# Fitting a helical minibinder to a DUF3305 protein

How can two helices cover a mostly nonpolar surface while accommodating the charges and exposed backbone around it? That is the problem at this site on a DUF3305 domain-containing protein from Hyphomicrobiales, where strands bearing leucine and valine meet loops rich in alanine and proline.

Target sequence: MAEDRFTVGVVAIKRKLKSAWVSHAWAPLAVLPAAPAATPWTLLSREGEDETWYAGPAEVTLHSGETAHYRDNLSVERPSLWVALRPTAGEELDVALVTADPYEGEALAESADLLVEAVPMPPDIVERVAAFFAAHHVERPFFKRKRDRAGTGGGPRPPVPEEGEP

Starting 71-residue minibinder: MTPRQRRRLRQLQRLYKAFEKIKGGFERLVAEVESGESRVSPEVYELYKQTVRQLAHMMEVTERLMAAVRA

The two are predicted to dock like this:
């Protein structure tokens, strides 16, 4: 089973609420295709009472067993990454997960303990996920009757796999 | 342009604007260090500058994709 692991940067927004019970709400805002080497939880901007923060690095893992899920993600109008933020003691947050698997993302969104949003998948990551799908998506064993040669087919042929299967 | 291409273009435009906003935040951090308003380690300062360059690249890639959709 193959994996591709890469680091992304997470950006979050802290929005002022008008509630007496909850003064602010956090949400994922964006994923950067590379993790800026800046201190996590650095204030990037303030627009009125809303604040945009760099939350820090997170790891995305692609699994060869889930390539059909990545295909489903890439096949829709707006390919996405799901970002899960975990509130911790006080008003602190952690980035719990970033996933390109929409089924994992929707399952996480059902958790009462996580703040989950789908954000747009950056173009560089779309290309990476598509390449991973193309390289690793395998649905069935190929028929193994190599003794039956078709004679003089055509021009040059691509190499035939000669190794056994794992 | 098809409705699908138009929606893709709008998504790319929103992504470009998000990168631009984030890049502006890091540019402000760089400017604050250079003006003496902020003091950070030399390593943090270099990381801020590297981040600005990475965001500029991501914006450039996004802009090329927008141009490709319009073509």
């Amino acid at each position: 089973m193959a994996e591709d692991r890469f680091t992304v940067g997470v950006v979050a927004i802290k929005r002022k609420l008008k509630s007496a019970w909850v003064s602010h709400a956090w949400a994922p805002l964006a994923v950067l295709p590379a993790a800026p080497a800046a201190t996590p939880w650095t204030l990037l901007s303030r627009e009125g009472e809303d604040e945009t923060w760099y939350a820090g690095p997170a790891e995305v893992t692609l699994h060869s067993g889930e390539t059909a899920h990545y295909r489903d993600n890439l096949s829709v109008e707006r390919p996405s990454l799901w970002v899960a933020l975990r509130p911790t003691a006080g008003e602190e947050l952690d980035v719990a997960l970033v996933t390109a698997d929409p089924y994992e993302g929707e399952a996480l969104a059902e958790s009462a303990d996580l703040l989950v949003e789908a954000v747009p998948m950056p173009p560089d990551i779309v290309e990476r996920v598509a390449a991973f799908f193309a390289a690793h998506h395998v649905e069935r064993p190929f028929f193994k009757r190599k003794r039956d040669r078709a004679g003089t087919g055509g021009g040059p042929r691509p190499p035939v796999p000669e190794e056994g299967e794992p | 342009m098809t409705p699908r291409q138009r929606r893709r273009l709008r998504q790319l435009q929103r992504l470009y604007k998000a990168f631009e906003k984030i890049k502006g935040g890091f540019e402000r951090l760089v400017a604050e260090v250079e003006s003496g308003e902020s003091r950070v380690s030399p390593e943090v300062y270099e990381l801020y500058k590297q981040t600005v360059r990475q965001l500029a690249h991501m914006m450039e890639v996004t802009e090329r994709l927008m141009a490709a959709v319009r073509a």

All structures and effects on binding described here come from computation, not measurement.

Initially, the binder's first helix sets F19, I22 and F26 against a patch including target L32 and L44, while its second follows the target's P33–A38 loop and reaches P123. Each mutant is built on and compared with the template, the best design so far. Mutations always belong to the binder.

## I22→E and L29→K

What happens when two aliphatic residues become charged? Predicted affinity falls. Binder I22 rests against target V11, L32 and L44, whereas binder L29 only grazes target T42 and L43. The mutant has no reliable pose; burying glutamate in the nonpolar patch is a plausible cost, though not an isolated one.

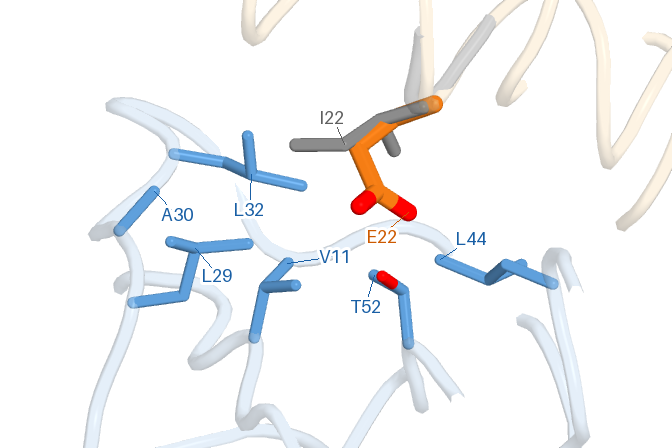
I22→E overlaid on the template pose near target V11, L32 and L44, with the old side chain gray, the new orange and target residues blue. These views use one predicted model apiece and draw its polar contacts as dashes; the text counts only contacts that most of the models share.

## F26→W and L47→Y

How do larger, aromatic side chains fare here? The pair is computed to be unfavorable. Binder F26 meets target A38, L44 and Y54, and binder L47 meets target A37. Either replacement might crowd the loop, but their contacts are uncertain.

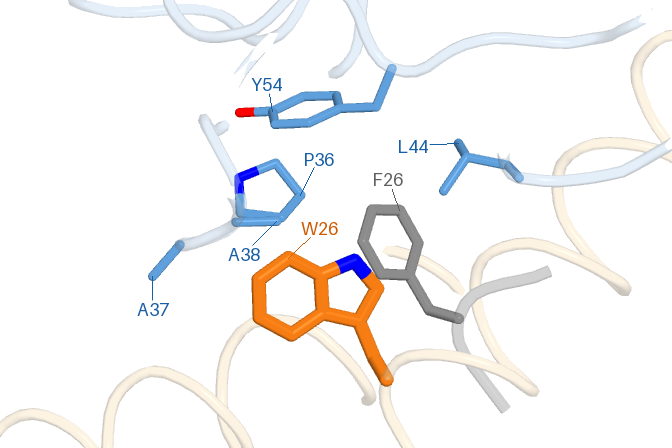
F26→W beside target A38, L44 and Y54.

## Q54→K and T62→I

What comes of changing two peripheral residues? The modelled interaction gets weaker. Binder Q54 skims target A34 and P36, and binder T62 skims target P123. Such light contacts do not explain the loss, and the mutant cannot be placed confidently.

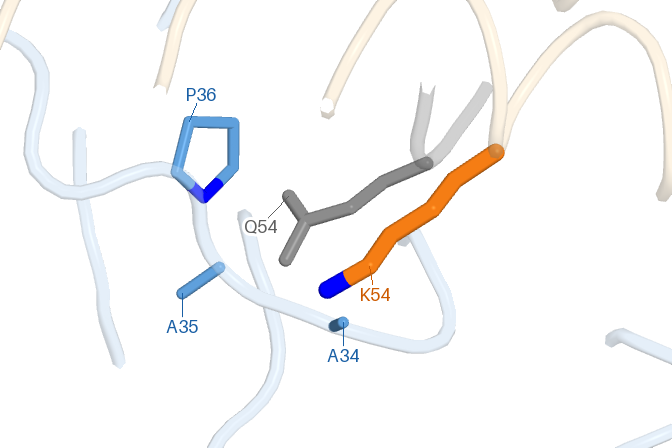
Q54→K near target A34, A35 and P36.

## R4→S and M58→L

What if an arginine shrinks and a methionine becomes leucine? This is predicted to be deleterious. Binder R4 hardly reaches target S75, while binder M58 lies against target P33. Branched leucine may fit there less well than flexible methionine, although no dependable pose confirms it.

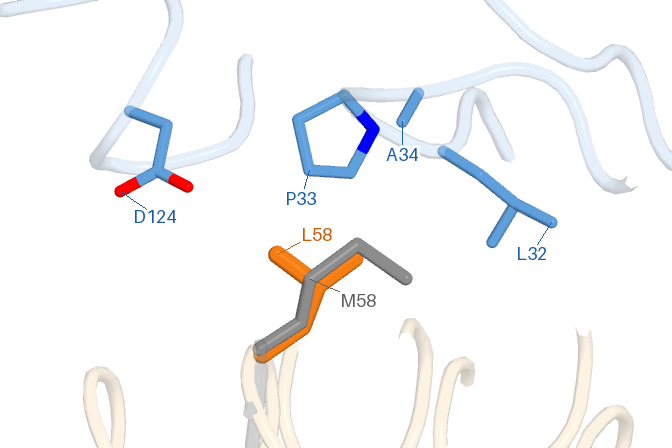
M58→L overlaid on the template pose near target L32, P33 and A34.

## K21→E

What does reversing this charge do? Predicted affinity falls sharply. Binder K21 forms a salt bridge with target E47. The new geometry is unresolved, but glutamate probably turns that attraction into repulsion.

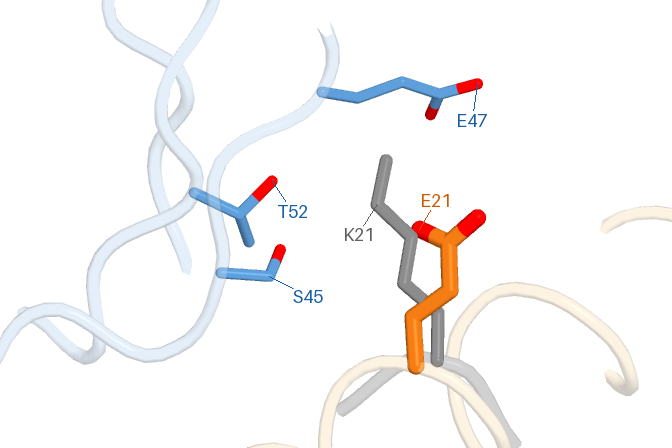
K21→E beside target S45, E47 and T52.

## Q54→V

Does valine suit the edge of the target's alanine- and proline-rich loop? It is computed to be unfavorable, with no trustworthy pose. Binder Q54 only brushes target A34 and P36, so its contacts leave this sensitivity unexplained.

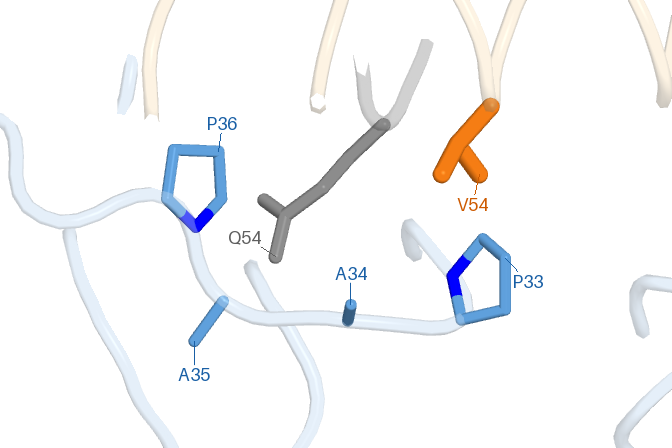
Q54→V along target P33 to P36.

## K21→I and M58→I

How does isoleucine fare at both positions? The modelled interaction weakens. Binder residue 21 can no longer pair its charge with target E47, and a branched chain replaces the methionine beside target P33. The new contacts are unclear, and either mutation could be responsible.

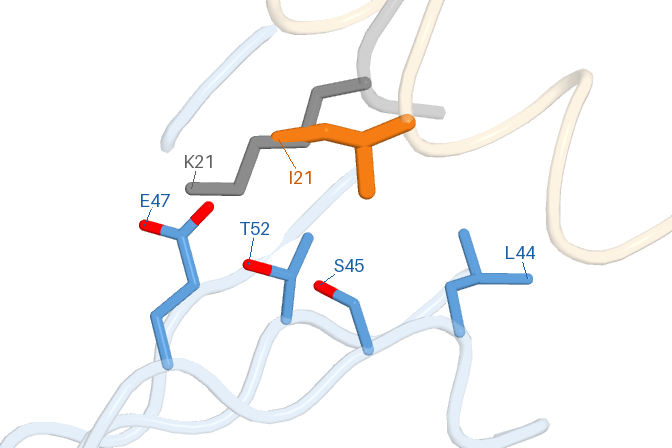
K21→I near target L44, E47 and T52.

## K21→Y and R28→S

What follows from replacing two basic residues with neutral ones? Predicted affinity drops. Binder K21 pairs with target E47, and binder R28 hydrogen-bonds to the backbone of target L44. The mutant's placement is uncertain, but tyrosine lacks the charge and serine probably lacks the reach.

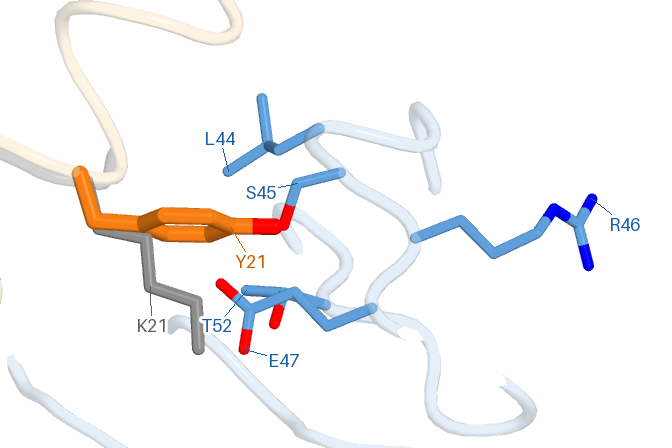
K21→Y overlaid on the template pose near target S45, E47 and T52.

## F26→W and L47→F

What if tryptophan is paired with phenylalanine instead of tyrosine? The combination is predicted to be deleterious and yields no settled pose. Crowding near target A37 and A38 is again plausible. Both tryptophan mutants also enlarge binder L47, so neither isolates the cause.

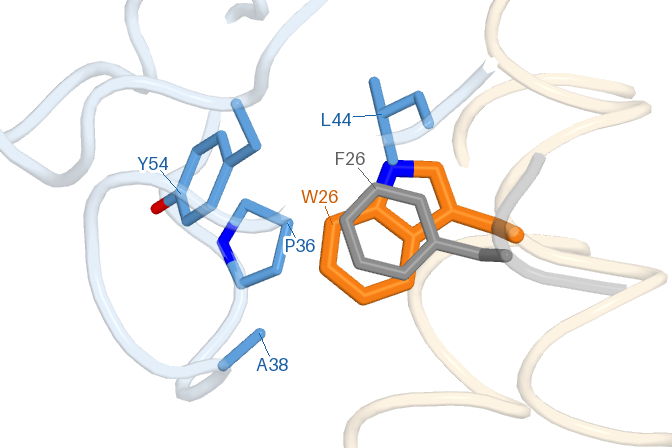
F26→W among target P36, A38, L44 and Y54.

## G25→A and L55→A

What results when alanine enlarges one residue and trims another? The modelled interaction gets much weaker. Binder G25 lies just within reach of target L44, and binder L55 leans on target L32. An intruding methyl or lost packing could contribute, but no reliable structure distinguishes them.

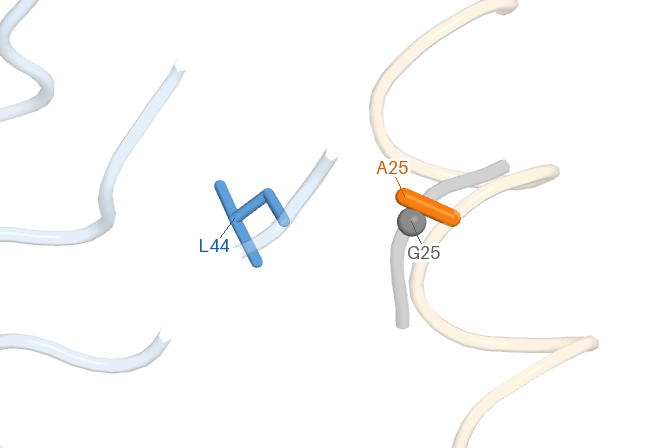
G25→A overlaid on the template pose beside target L44.

## Q50→F and M58→L

How does leucine at 58 fare alongside a new phenylalanine? The pair is computed to be strongly unfavorable, and its pose is doubtful. Binder Q50 has no persistent target partner. Altering binder M58 may disturb packing against target P33, but the contacts do not account for so large a loss.

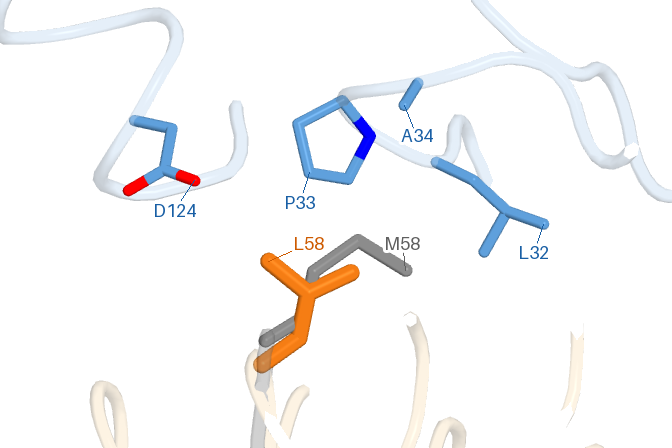
M58→L superimposed on the template pose near target P33 and D124.

## F19→I and T51→Q

What if a ring is removed and a polar chain lengthened? Predicted affinity falls steeply. Binder F19 spans target L32, P33 and P122, while binder T51 meets target P36. Isoleucine may cover less surface and glutamine may need more room, though neither can be positioned with confidence.

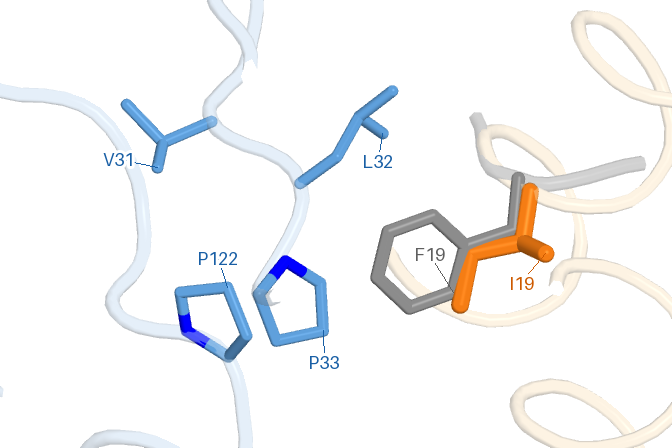
F19→I overlaid on the template pose near target L32, P33 and P122.

## R14→P and V61→I

What do proline in the first helix and isoleucine in the second do? Together they are predicted to be highly deleterious. Binder R14 sits near the like charge of target R78, and binder V61 touches target P123. No convincing pose emerges; proline's disruption of helical hydrogen bonding may outweigh any relief of repulsion.

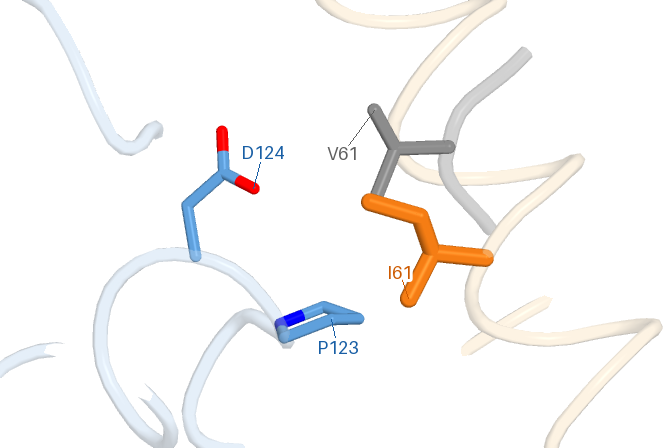
V61→I beside target P123 and D124.

## Q11→E

Can an acid stand in for this amide? The mutation is computed to be unfavorable. Binder Q11 lies against target R78 and hydrogen-bonds to the backbone of target P79. Glutamate's placement is undetermined, but its inability to donate a hydrogen bond may matter more than the nearby positive charge.

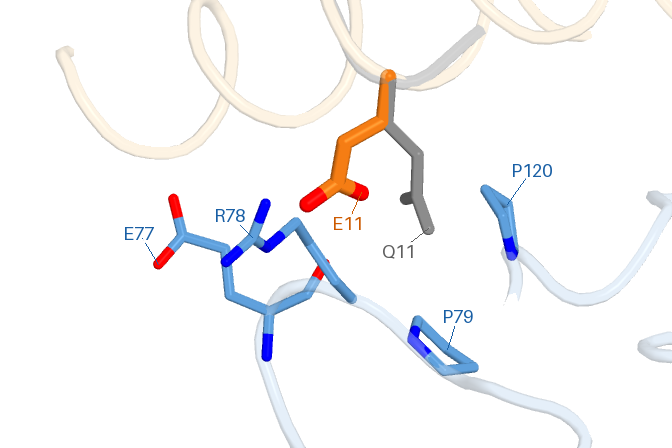
Q11→E overlaid on the template pose near target E77, R78 and P79.

## L47→S

What does a small polar residue do in place of this leucine? Predicted affinity rises greatly, and the mutant becomes the template. Binder L47 simply rests on target A37; serine keeps that contact and adds a hydrogen bond to its backbone. Satisfying the loop's exposed backbone probably helps. Elsewhere, binder R8 and L15 gain contact with target E77 and P120, respectively, while binder F26 leaves target A38.

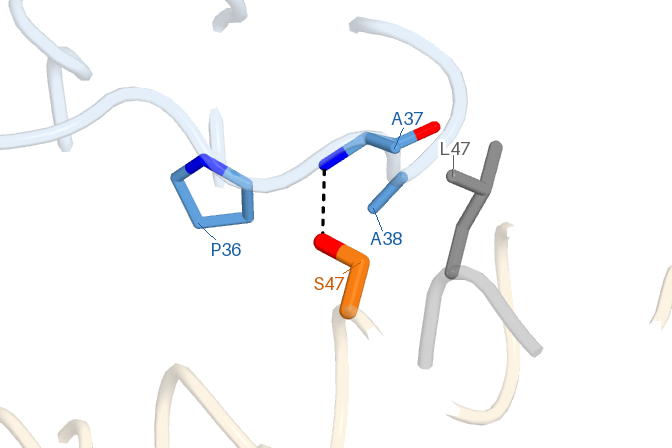
L47→S beside target P36, A37 and A38.

## R4→Y and R7→Y

What happens when two N-terminal arginines become tyrosines? The change is predicted to be roughly neutral, so the template stays. Binder residue 4 loosens its contact with target E77, and residue 7 loses its faint touch on target E77 and R78. The pose shifts and binder R8 forms a salt bridge with target E77, perhaps compensating.

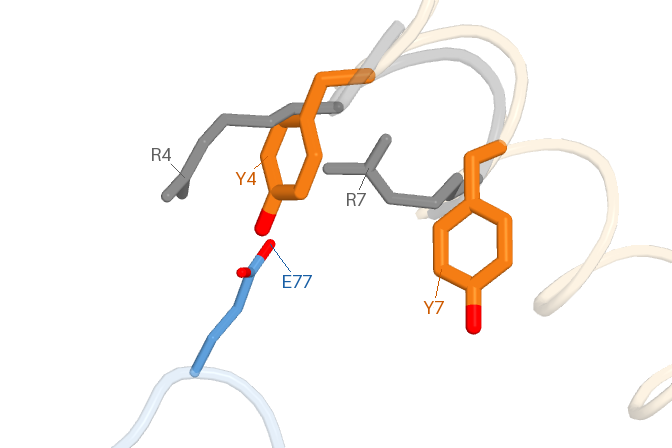
R4→Y and R7→Y near target E77, with the old binder overlaid on the new pose.

## A18→I and K21→I

How do two isoleucines a helical turn apart fare? The modelled interaction gets stronger, and both enter the template. Binder I18 settles against target L29, which alanine only grazes. Binder I21 gives up the salt bridge but lies against target E47 and T52. As the pose shifts, binder R8 pairs with target E77 and binder F26 reaches target L32, while binder F19 leaves target L32 and P122.

Added nonpolar packing may repay the lost charge pair. K21→I also appears in an unfavorable mutant, with M58→I on the starting template, so it cannot be credited alone.

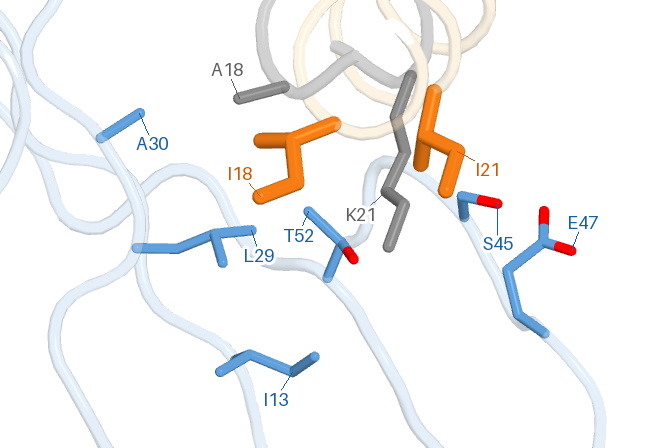
A18→I and K21→I near target L29, A30, E47 and T52.

## L15→E and H57→Y

What do a new acid and a larger ring bring? The pair is predicted to be beneficial and is carried forward. Binder E15 retains leucine's contact with target P120 and adds a salt bridge to target R78. Binder Y57 rests on target P123, which histidine scarcely reaches. Charge pairing and aromatic packing against proline may both contribute, as may a new hydrogen bond from binder R8 to the backbone of target E77.

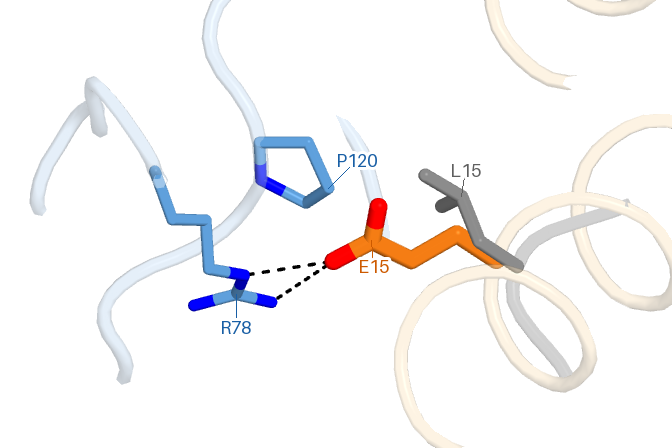
L15→E beside target R78 and P120.

## E15→D and V44→T

What if the acid is shortened and a valine becomes threonine? Predicted affinity is essentially unchanged, and the template is retained. Binder D15 still pairs with target R78 and touches target P120, suggesting that either acid can serve. Binder T44 meets target A37 more fully than valine does, while binder S47 shifts its packing from there to target P36.

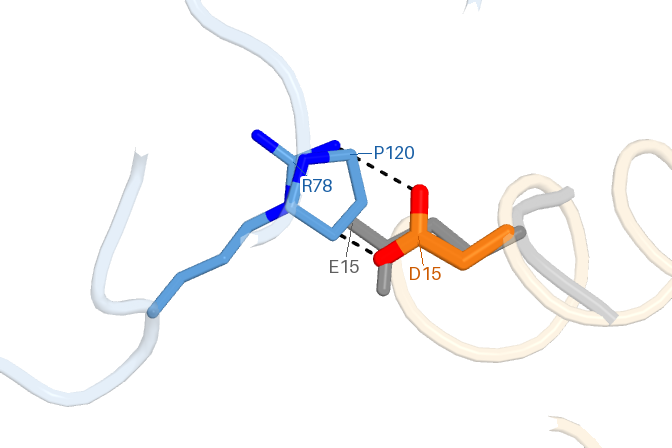
E15→D beside target R78 and P120.

## What this target wants from a binder

The best design carries L15→E, A18→I, K21→I, L47→S and H57→Y. Its interface is confidently modelled, and its predicted interaction is far stronger than the starting design's.

Final sequence: MTPRQRRRLRQLQREYKIFEIIKGGFERLVAEVESGESRVSPEVYESYKQTVRQLAYMMEVTERLMAAVRA

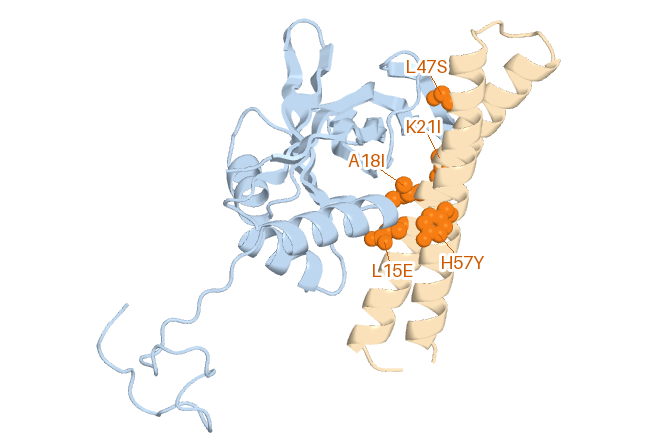
The final complex, with the target pale blue, the binder pale orange and side chains that differ from the start as orange spheres.

The predictions favor a nonpolar first-helix face over the target's strands: binder I18 on target L29, I21 on target E47 and T52, I22 on target V11, and F26 among target L32, P36, L44 and Y54. Binder F19 covers target P120. Charged side chains flank this face, with binder R8 and an acid at 15 complementing target E77 and R78, and binder R28 reaching the backbone of target L43 and L44.

On the second helix, the clearest predicted preference is for serine at 47, a small side chain able to hydrogen-bond to the backbone of target A37. Binder Y48, T51, Q54 and L55 follow the target's L32–A38 stretch, while aromatic Y57 and nonpolar M58 and V61 cover target P122 and P123.

The predictions disfavor glutamate at binder positions 11 and 21, and valine at 54. Less certainly, because these mutations come paired with others, they argue against charge at 22, proline at 14, smaller residues at 19 and 55, extra bulk at 26 and 47, and branching at 58.